The site on this HNH nuclease domain-containing protein poses a mixed chemical problem. Aromatic and aliphatic side chains lie beside positively charged arginines, and the flanking loops expose polar backbone groups. A binder has to cover the nonpolar surface while making up for the water it strips from the polar groups. The starting design is a helical minibinder of 93 residues.

Target sequence: MINKKKYVVDKDTGCWNFKGCKTKTGYGRIRVNGVHWMAHRYSLSCHLGRPIADGMVVMHLCDNPSCVNPEHLKEGTQKENIEDCISKGRATKATGKRDASKRDPSEERKAIVIRRYHKGWTATSIARYHKLSVAWVKRAIEEYLSD

Starting binder sequence: MKKLIEKLEERLRKSENAEAAEEAVRKLREALADRDFYRELERRMEEAEKAAESEEEADKKQIRVLLQMLMDAGFSEDTVMWLNMIFDEILNQ

In silico complex, binder last:
């Protein structure tokens, strides 16, 4: 179980509100052995006694992004998460905060590709590891090198 | 490192194990059996121990080395996170 010192229990909702650092959108970030993780994913993994399955997201049943109560968390597919966001009206395409928060997946993916390229990884290995198109990865590397 | 794996296996035997947890341990064993991976791991762990000011700091630095190398070797972040949780519990018993 996640350490009780890391959260405060809200008696009205039953939520466990993470006390540490949070993202701009309110998701907690926990530091364990000098490494940072998303607190809600960490909490559910601890509760389940296993890793979160590859490609799954951890969804808040309570819609409180700071909550780390495993009873308020569910392991779900990305399709389920998108459908949940749409049903709750949270999935909008015009959110400038995504760009402003530097959470543009494309920019993060390019940075990761370039880091692994510098470590000697092939485009194929990078693509396989990150579930990206090999063509896309090659273009990212070519764009980087053309500078 | 052998002590850490032995404690991990002991914990799995004492609790009801999920298939994913057993798979994570199996993948870890396979990575540690790779000669080149193991040599580089030992090298980096020695560097981390020499840089540390205490045994506790050394242990944490060495765990971080292992976790990073596992991520570089293609382990999922969630598998690495779960292993980190187990290692943290082992260190604090």
């Amino acid at each position: 179980m996640i350490n009780k010192k890391k959260y405060v229990v809200d008696k009205d909702t039953g939520c466990w509100n993470f006390k540490g650092c949070k993202t701009k959108t309110g998701y907690g970030r926990i530091r364990v052995n000098g490494v940072h993780w998303m607190a809600h994913r960490y909490s559910l993994s601890c509760h389940l006694g296993r890793p979160i399955a590859d490609g799954m997201v951890v969804m808040h049943l309570c819609d409180n992004p700071s909550c780390v109560n495993p009873e308020h968390l569910k392991e779900g597919t990305q399709k389920e998460n998108i459908e949940d966001c749409i049903s709750k009206g949270r999935a909008t395409k015009a959110t400038g905060k995504r760009d402003a928060s530097k959470r543009d997946p494309s920019e993060e993916r390019k940075a990761i590709v370039i880091r692994r390229y510098h470590k000697g990884w092939t485009a194929t290995s990078i693509a396989r590891y990150h579930k990206l198109s090999v063509a896309w990865v090659k273009r990212a590397i070519e764009e980087y090198l053309s500078d | 490192m052998k002590k850490l794996i032995e404690k991990l296996e002991e914990r799995l035997r004492k609790s009801e194990n999920a298939e994913a947890a057993e798979e994570a341990v199996r993948k870890l064993r396979e990575a540690l059996a790779d000669r080149d991976f193991y040599r580089e791991l030992e090298r980096r762990m020695e560097e981390a121990e020499k840089a540390a000011e205490s045994e506790e700091e050394a242990d944490k630095k060495q765990i971080r080395v292992l976790l990073q190398m596992l991520m570089d070797a293609g382990f999922s972040e969630d598998t690495v996170m779960w292993l980190n949780m187990i290692f943290d519990e082992i260190l604090n018993q």

Every effect reported here rests on how a structure prediction rates the interface, so structures and outcomes alike are computed, not measured. Each mutant is made from the best design so far, called the reference, and is compared with it. The starting design is the first reference.

The first mutant carries M85→E in helix 5, which supplies most of the binder's contacts. The methionine lies against target Y42 and C46. Predicted affinity decreases sharply, and the mutant cannot be placed on the target with confidence. The likely reason is that a carboxylate is costly to bury against an aromatic ring and a cysteine, neither of which offsets its charge. M85 stays.

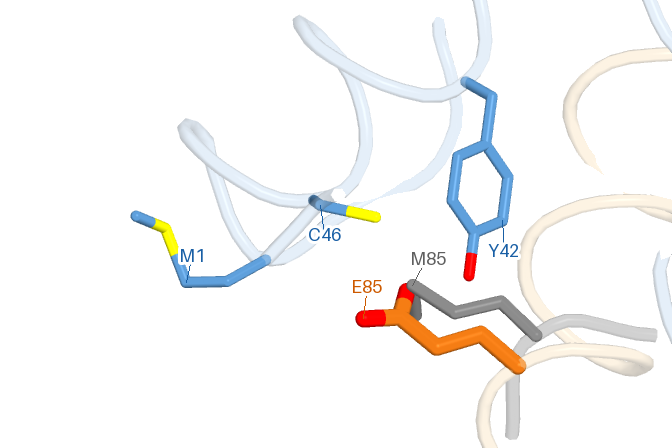
M85→E beside target M1, Y42 and C46, with the old side chain in gray, the new one in orange and target residues in blue. Here and below, any dashes link polar atoms that lie close in one sampled model; the text counts only contacts that most of the models share.

E77→V changes a helix 5 glutamate that only grazes target W37. The mutant is predicted to bind about as well as the reference. Valine does settle against the W37 ring, but this added nonpolar contact seems to be worth little, and the mutation is not kept.

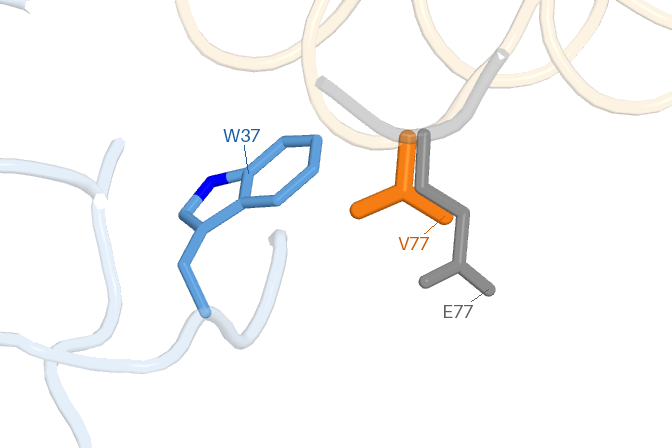
E77→V beside target W37.

L91→Y alters the far end of helix 5, where the leucine makes marginal contact with target N33. Predicted affinity is essentially unchanged. The tyrosine finds no lasting partner on the target, while elsewhere binder A24 comes against target P51. Neither difference appears to matter much, and the reference keeps its leucine.

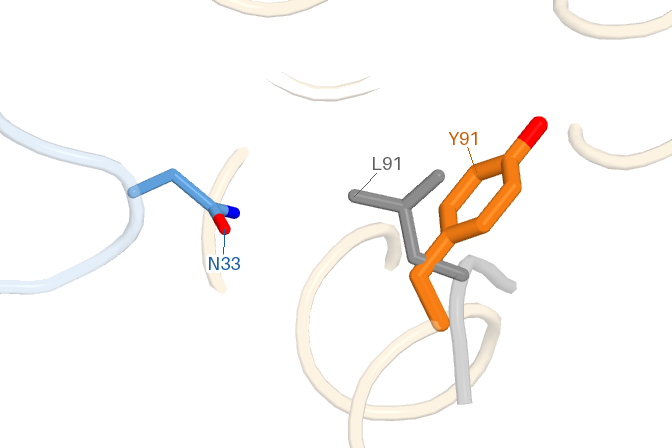
L91→Y beside target N33.

M81→I replaces a helix 5 methionine that nestles among target W37, R41 and Y42. This mutant is predicted to bind worse and is dropped. Its position on the target is too uncertain for contacts to be read. Both residues are hydrophobic, so shape is the probable cause: isoleucine branches close to the backbone and lacks the reach and flexibility of methionine.

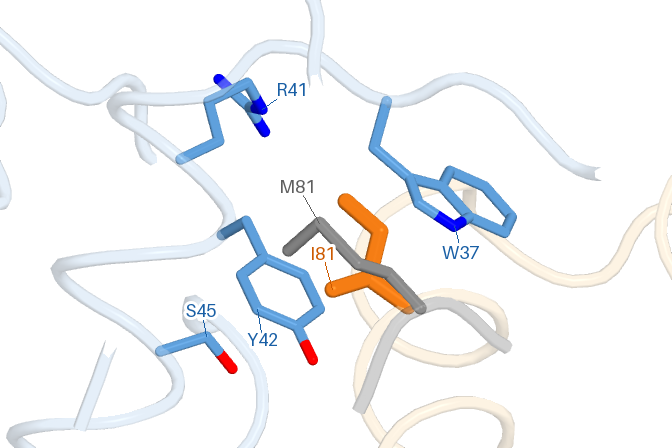
M81→I among target W37, R41, Y42 and S45.

G74→P falls in the binder loop between helices 4 and 5, where the glycine has no consistent contact with the target. Predicted affinity decreases, and no reliable bound arrangement emerges. Proline restricts the backbone far more than glycine does, so it may distort the turn that positions helix 5. G74 is retained.

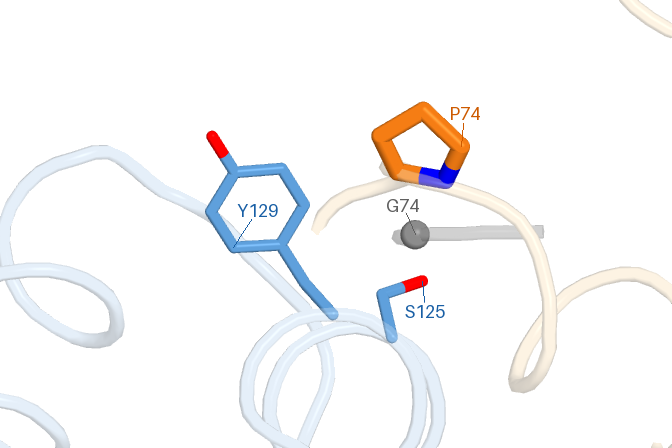
G74→P with target S125 and Y129.

W82→R exchanges a helix 5 tryptophan that lies along target G49, R50 and P51 and hydrogen-bonds to the G49 backbone. The mutant is predicted to bind far worse, with no well-defined complex. Arginine can also donate hydrogen bonds, but it probably cannot replace the broad indole surface, and it would bring a positive charge close to target R50. The tryptophan stays.

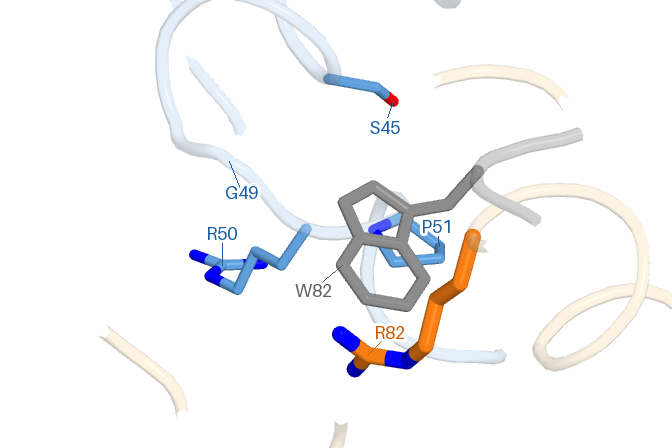
W82→R beside target S45, G49, R50 and P51.

R64→K is a mutation in helix 4. The arginine rests against target N33, G34 and V35 and hydrogen-bonds to the N33 backbone. Predicted binding is about the same. Lysine loses the hydrogen bond and merely brushes N33 and G34, which suggests that the arginine's contacts bring little net benefit, perhaps because holding a long, flexible side chain still has its own cost. The reference is unchanged.

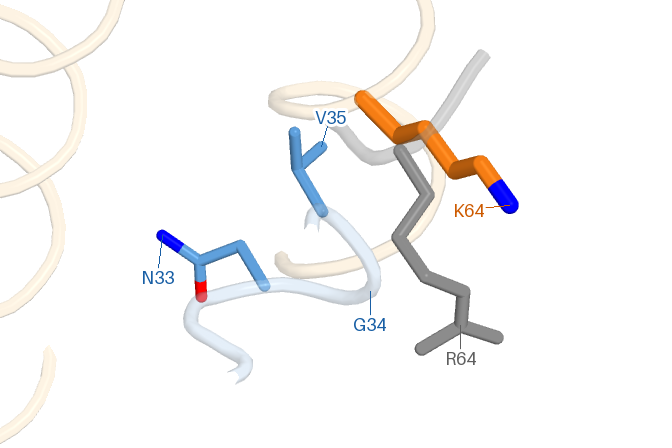
R64→K beside target N33, G34 and V35.

A21→S adds a hydroxyl to a helix 2 alanine that sits against target R50. Predicted affinity holds level. The serine has only light contact with target G49 and R50, and is apparently small enough to fit without contributing anything useful. It is not carried forward.

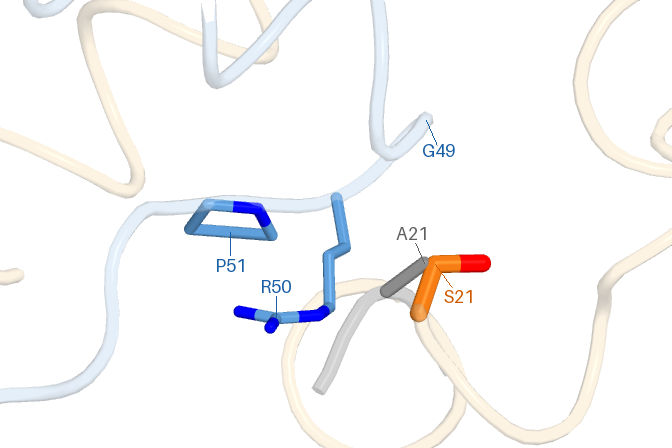
A21→S beside target G49, R50 and P51.

F75→M changes a residue in the loop before helix 5 that makes no sustained contact with the target. The mutant is predicted to bind much like the reference and is set aside. Methionine does not engage the target either. Elsewhere, binder N17 meets target R50, and binder R64 comes near the similarly charged target R31. These shifts may cancel, or both may be unimportant.

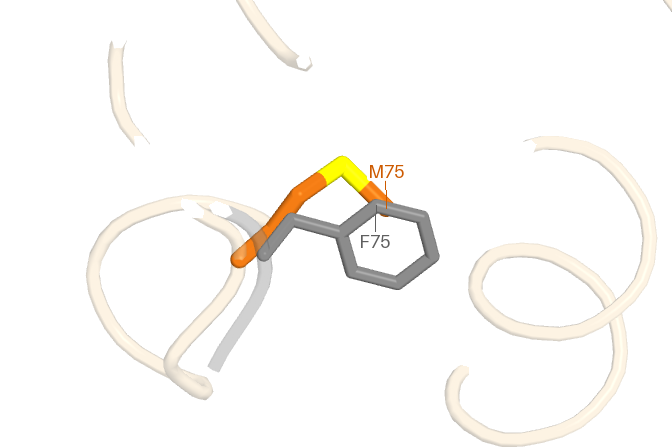
F75→M, with no target residue close enough to be drawn.

D72→E lengthens an acidic side chain in helix 4 that has no regular partner on the target. There is no appreciable change in predicted affinity. The glutamate keeps the charge and likewise forms no stable contact, which plausibly explains the result. Binder R64 again approaches target R31. The mutation is not adopted.

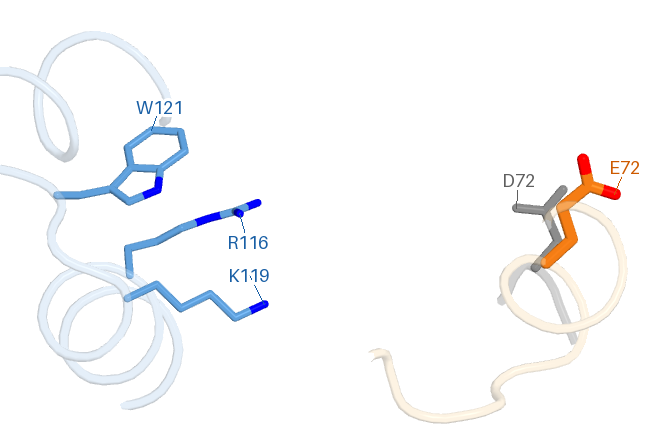
D72→E with target R116, K119 and W121.

G74→W puts the largest side chain on the loop glycine, which itself does not engage the target. The mutant is predicted to bind worse, and its docking is uncertain. Since proline and tryptophan are very different and both do harm, the turn may need a backbone conformation or a lack of bulk that glycine provides. G74 again stays.

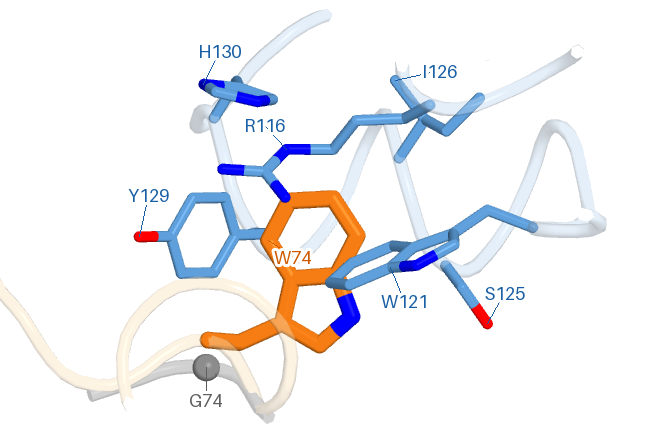
G74→W laid onto the reference's pose, with target R116, W121, S125, I126, Y129 and H130.

A21→W enlarges the helix 2 alanine next to target R50. Predicted affinity decreases, and the modelled complex is too unreliable to show new contacts. Given that serine is tolerated here, the simplest inference is that there is room for a small side chain but not for an indole. The alanine is retained.

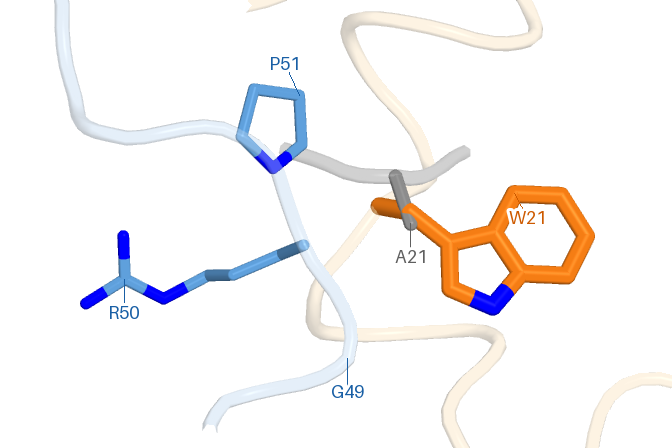
A21→W beside target G49, R50 and P51.

R64→H returns to the helix 4 arginine that spans target N33, G34 and V35 and bonds to the N33 backbone. This mutant is predicted to bind better. Histidine keeps the backbone hydrogen bond and the contact with G34, while giving up the rest. It may do better because it makes that bond from a compact, mostly neutral side chain, whereas lysine keeps the charge and loses the bond. The approach of R64 to target R31 in other mutants hints that positive charge is unhelpful here. The H64 mutant becomes the reference.

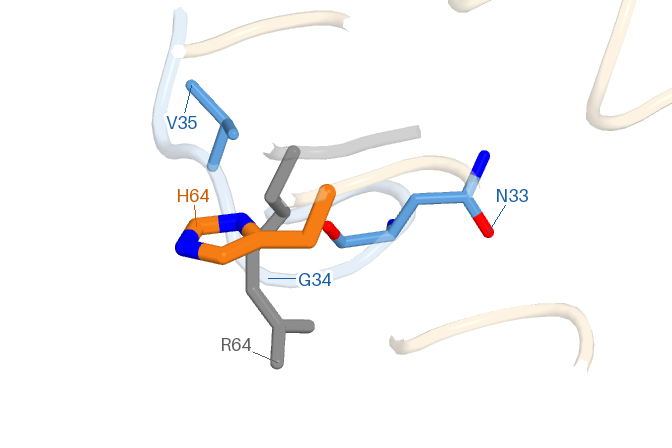
R64→H beside target N33, G34 and V35.

M81→I is now made in the H64 background, where the methionine still contacts target W37, R41 and Y42. Predicted affinity decreases steeply against the new reference, and no trustworthy binding geometry is found. The change in helix 4 evidently does not make up for what is probably a poor fit of the branched side chain. M81 stays.

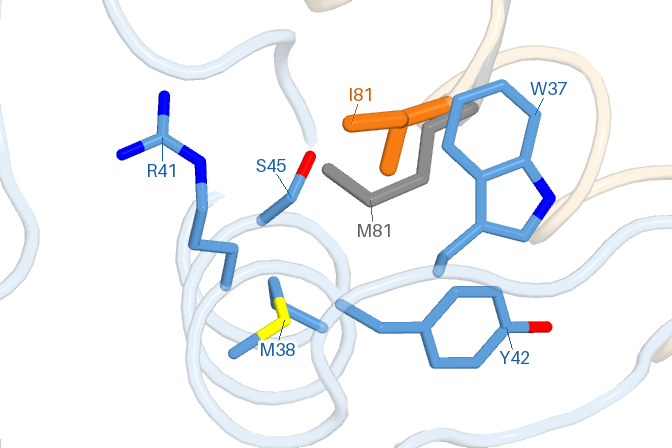
M81→I laid onto the reference's pose, with target W37, M38, R41, Y42 and S45.

M85→I makes the same substitution one helical turn along, at the methionine that touches target Y42 and C46. The mutant is predicted to bind far better. Isoleucine holds both contacts and adds target S45, and binder N84 regains a contact with target W37 that it has in the starting design. Taken with the glutamate result, this suggests that the patch favors a nonpolar residue, and that a compact, branched one fills it more snugly than a flexible chain. The reference now carries H64 and I85.

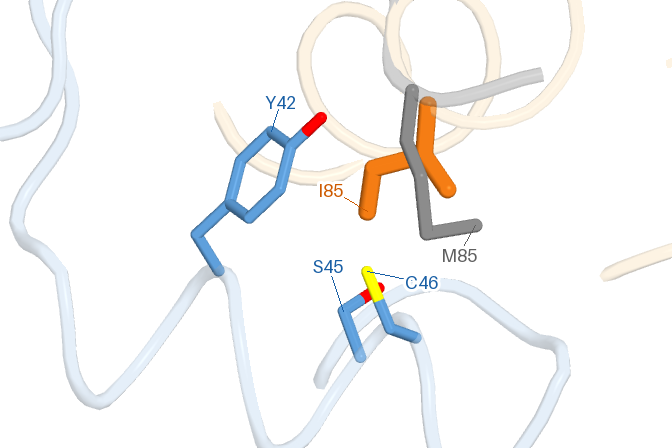
M85→I beside target Y42, S45 and C46.

M81→I is tried with both H64 and I85 in place, again removing the methionine that meets target W37, R41 and Y42. The mutant is predicted to bind worse and is discarded. This time the complex is clear enough to read. Isoleucine touches W37 and Y42 but no longer R41, and binder A18 and A21 lose their contacts with target R50. This supports the idea that position 81 needs methionine's reach, and that a misfit there can shift other parts of the binder. The same substitution can thus have opposite effects one turn apart.

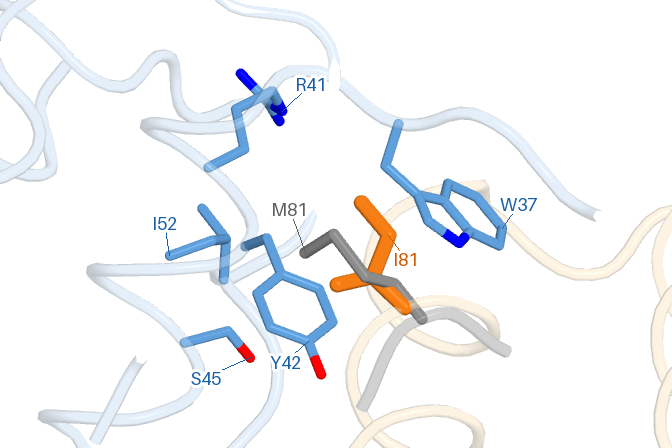
M81→I among target W37, R41, Y42, S45 and I52.

L91→I changes the leucine near the end of helix 5, which in the current reference has no persistent target contact. Predicted affinity increases. The isoleucine only skims target N33, and binder A20 comes back against target R50. A subtle change in how the binder sits is possible, but these contacts do not clearly explain the gain. The neutral tyrosine result comes from a different background, so the two are not strictly comparable. I91 joins the reference.

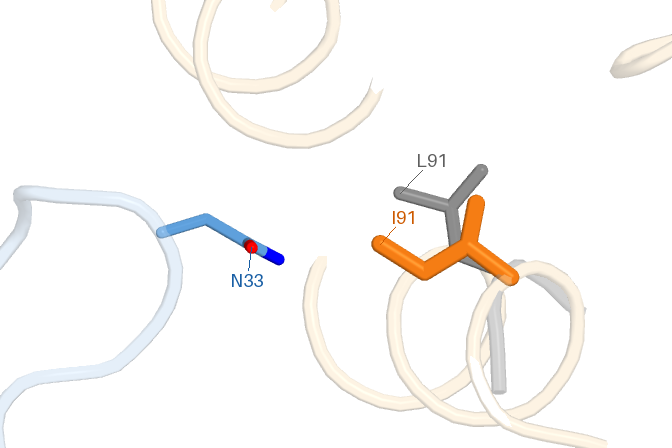
L91→I beside target N33.

A51→E introduces a charge in helix 3, at an alanine that lies away from the target. Predicted affinity stays about where it is. The glutamate makes no stable target contact either, and is presumably too remote to matter. It is not kept.

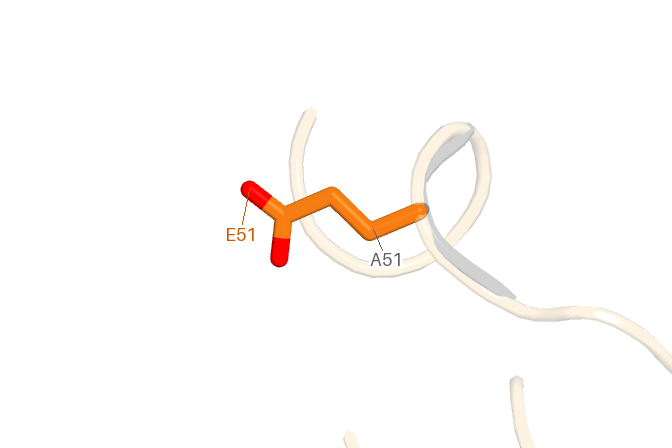
A51→E, with the reference binder laid onto the mutant's pose and no target residue close enough to be drawn.

The best design overall carries R64→H, M85→I and L91→I. It is predicted to bind far better than the starting design, and its interface is modelled with confidence.

Final binder sequence: MKKLIEKLEERLRKSENAEAAEEAVRKLREALADRDFYRELERRMEEAEKAAESEEEADKKQIHVLLQMLMDAGFSEDTVMWLNIIFDEIINQ

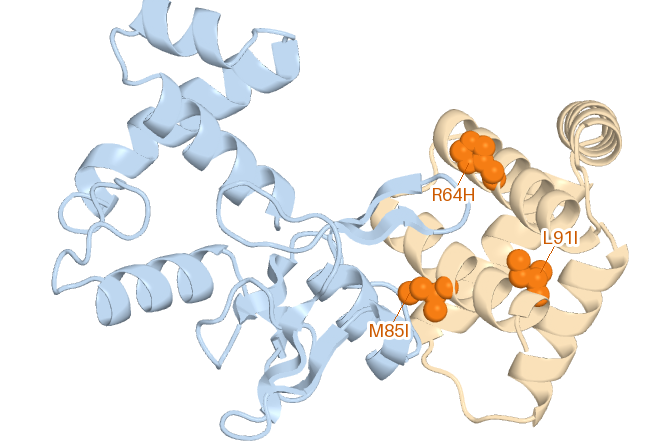
The whole final complex, with the target in pale blue, the binder in pale orange and the side chains that differ from the start as orange spheres.

For this target, the predictions favor a binder whose helix 5 presents a closely fitted hydrophobic face. Binder position 81 does better with a long, flexible methionine reaching target W37, R41 and Y42, while position 85 does better with a branched isoleucine against target Y42, S45 and C46. Binder W82 covers the target loop from G49 to P51 and hydrogen-bonds to its backbone. Around this core, binder D78 forms a salt bridge with target R41, binder V80 lies on target W37, and binder N84 and D88 contact target V32 and hydrogen-bond to target N33. No mutant tests these surrounding residues, so their role is inferred from the modelled structure alone.

At the rim, the predictions favor a compact hydrogen-bonding histidine at binder position 64, facing the target N33 backbone, and a small residue at position 21, beside target R50. They also favor glycine in the loop at 74 and, for less clear reasons, isoleucine at 91. The changes they argue against are a charged residue in place of the hydrophobic ones at 82 or 85, a shorter branched side chain at 81, bulk at 21, and a rigid or bulky replacement for G74.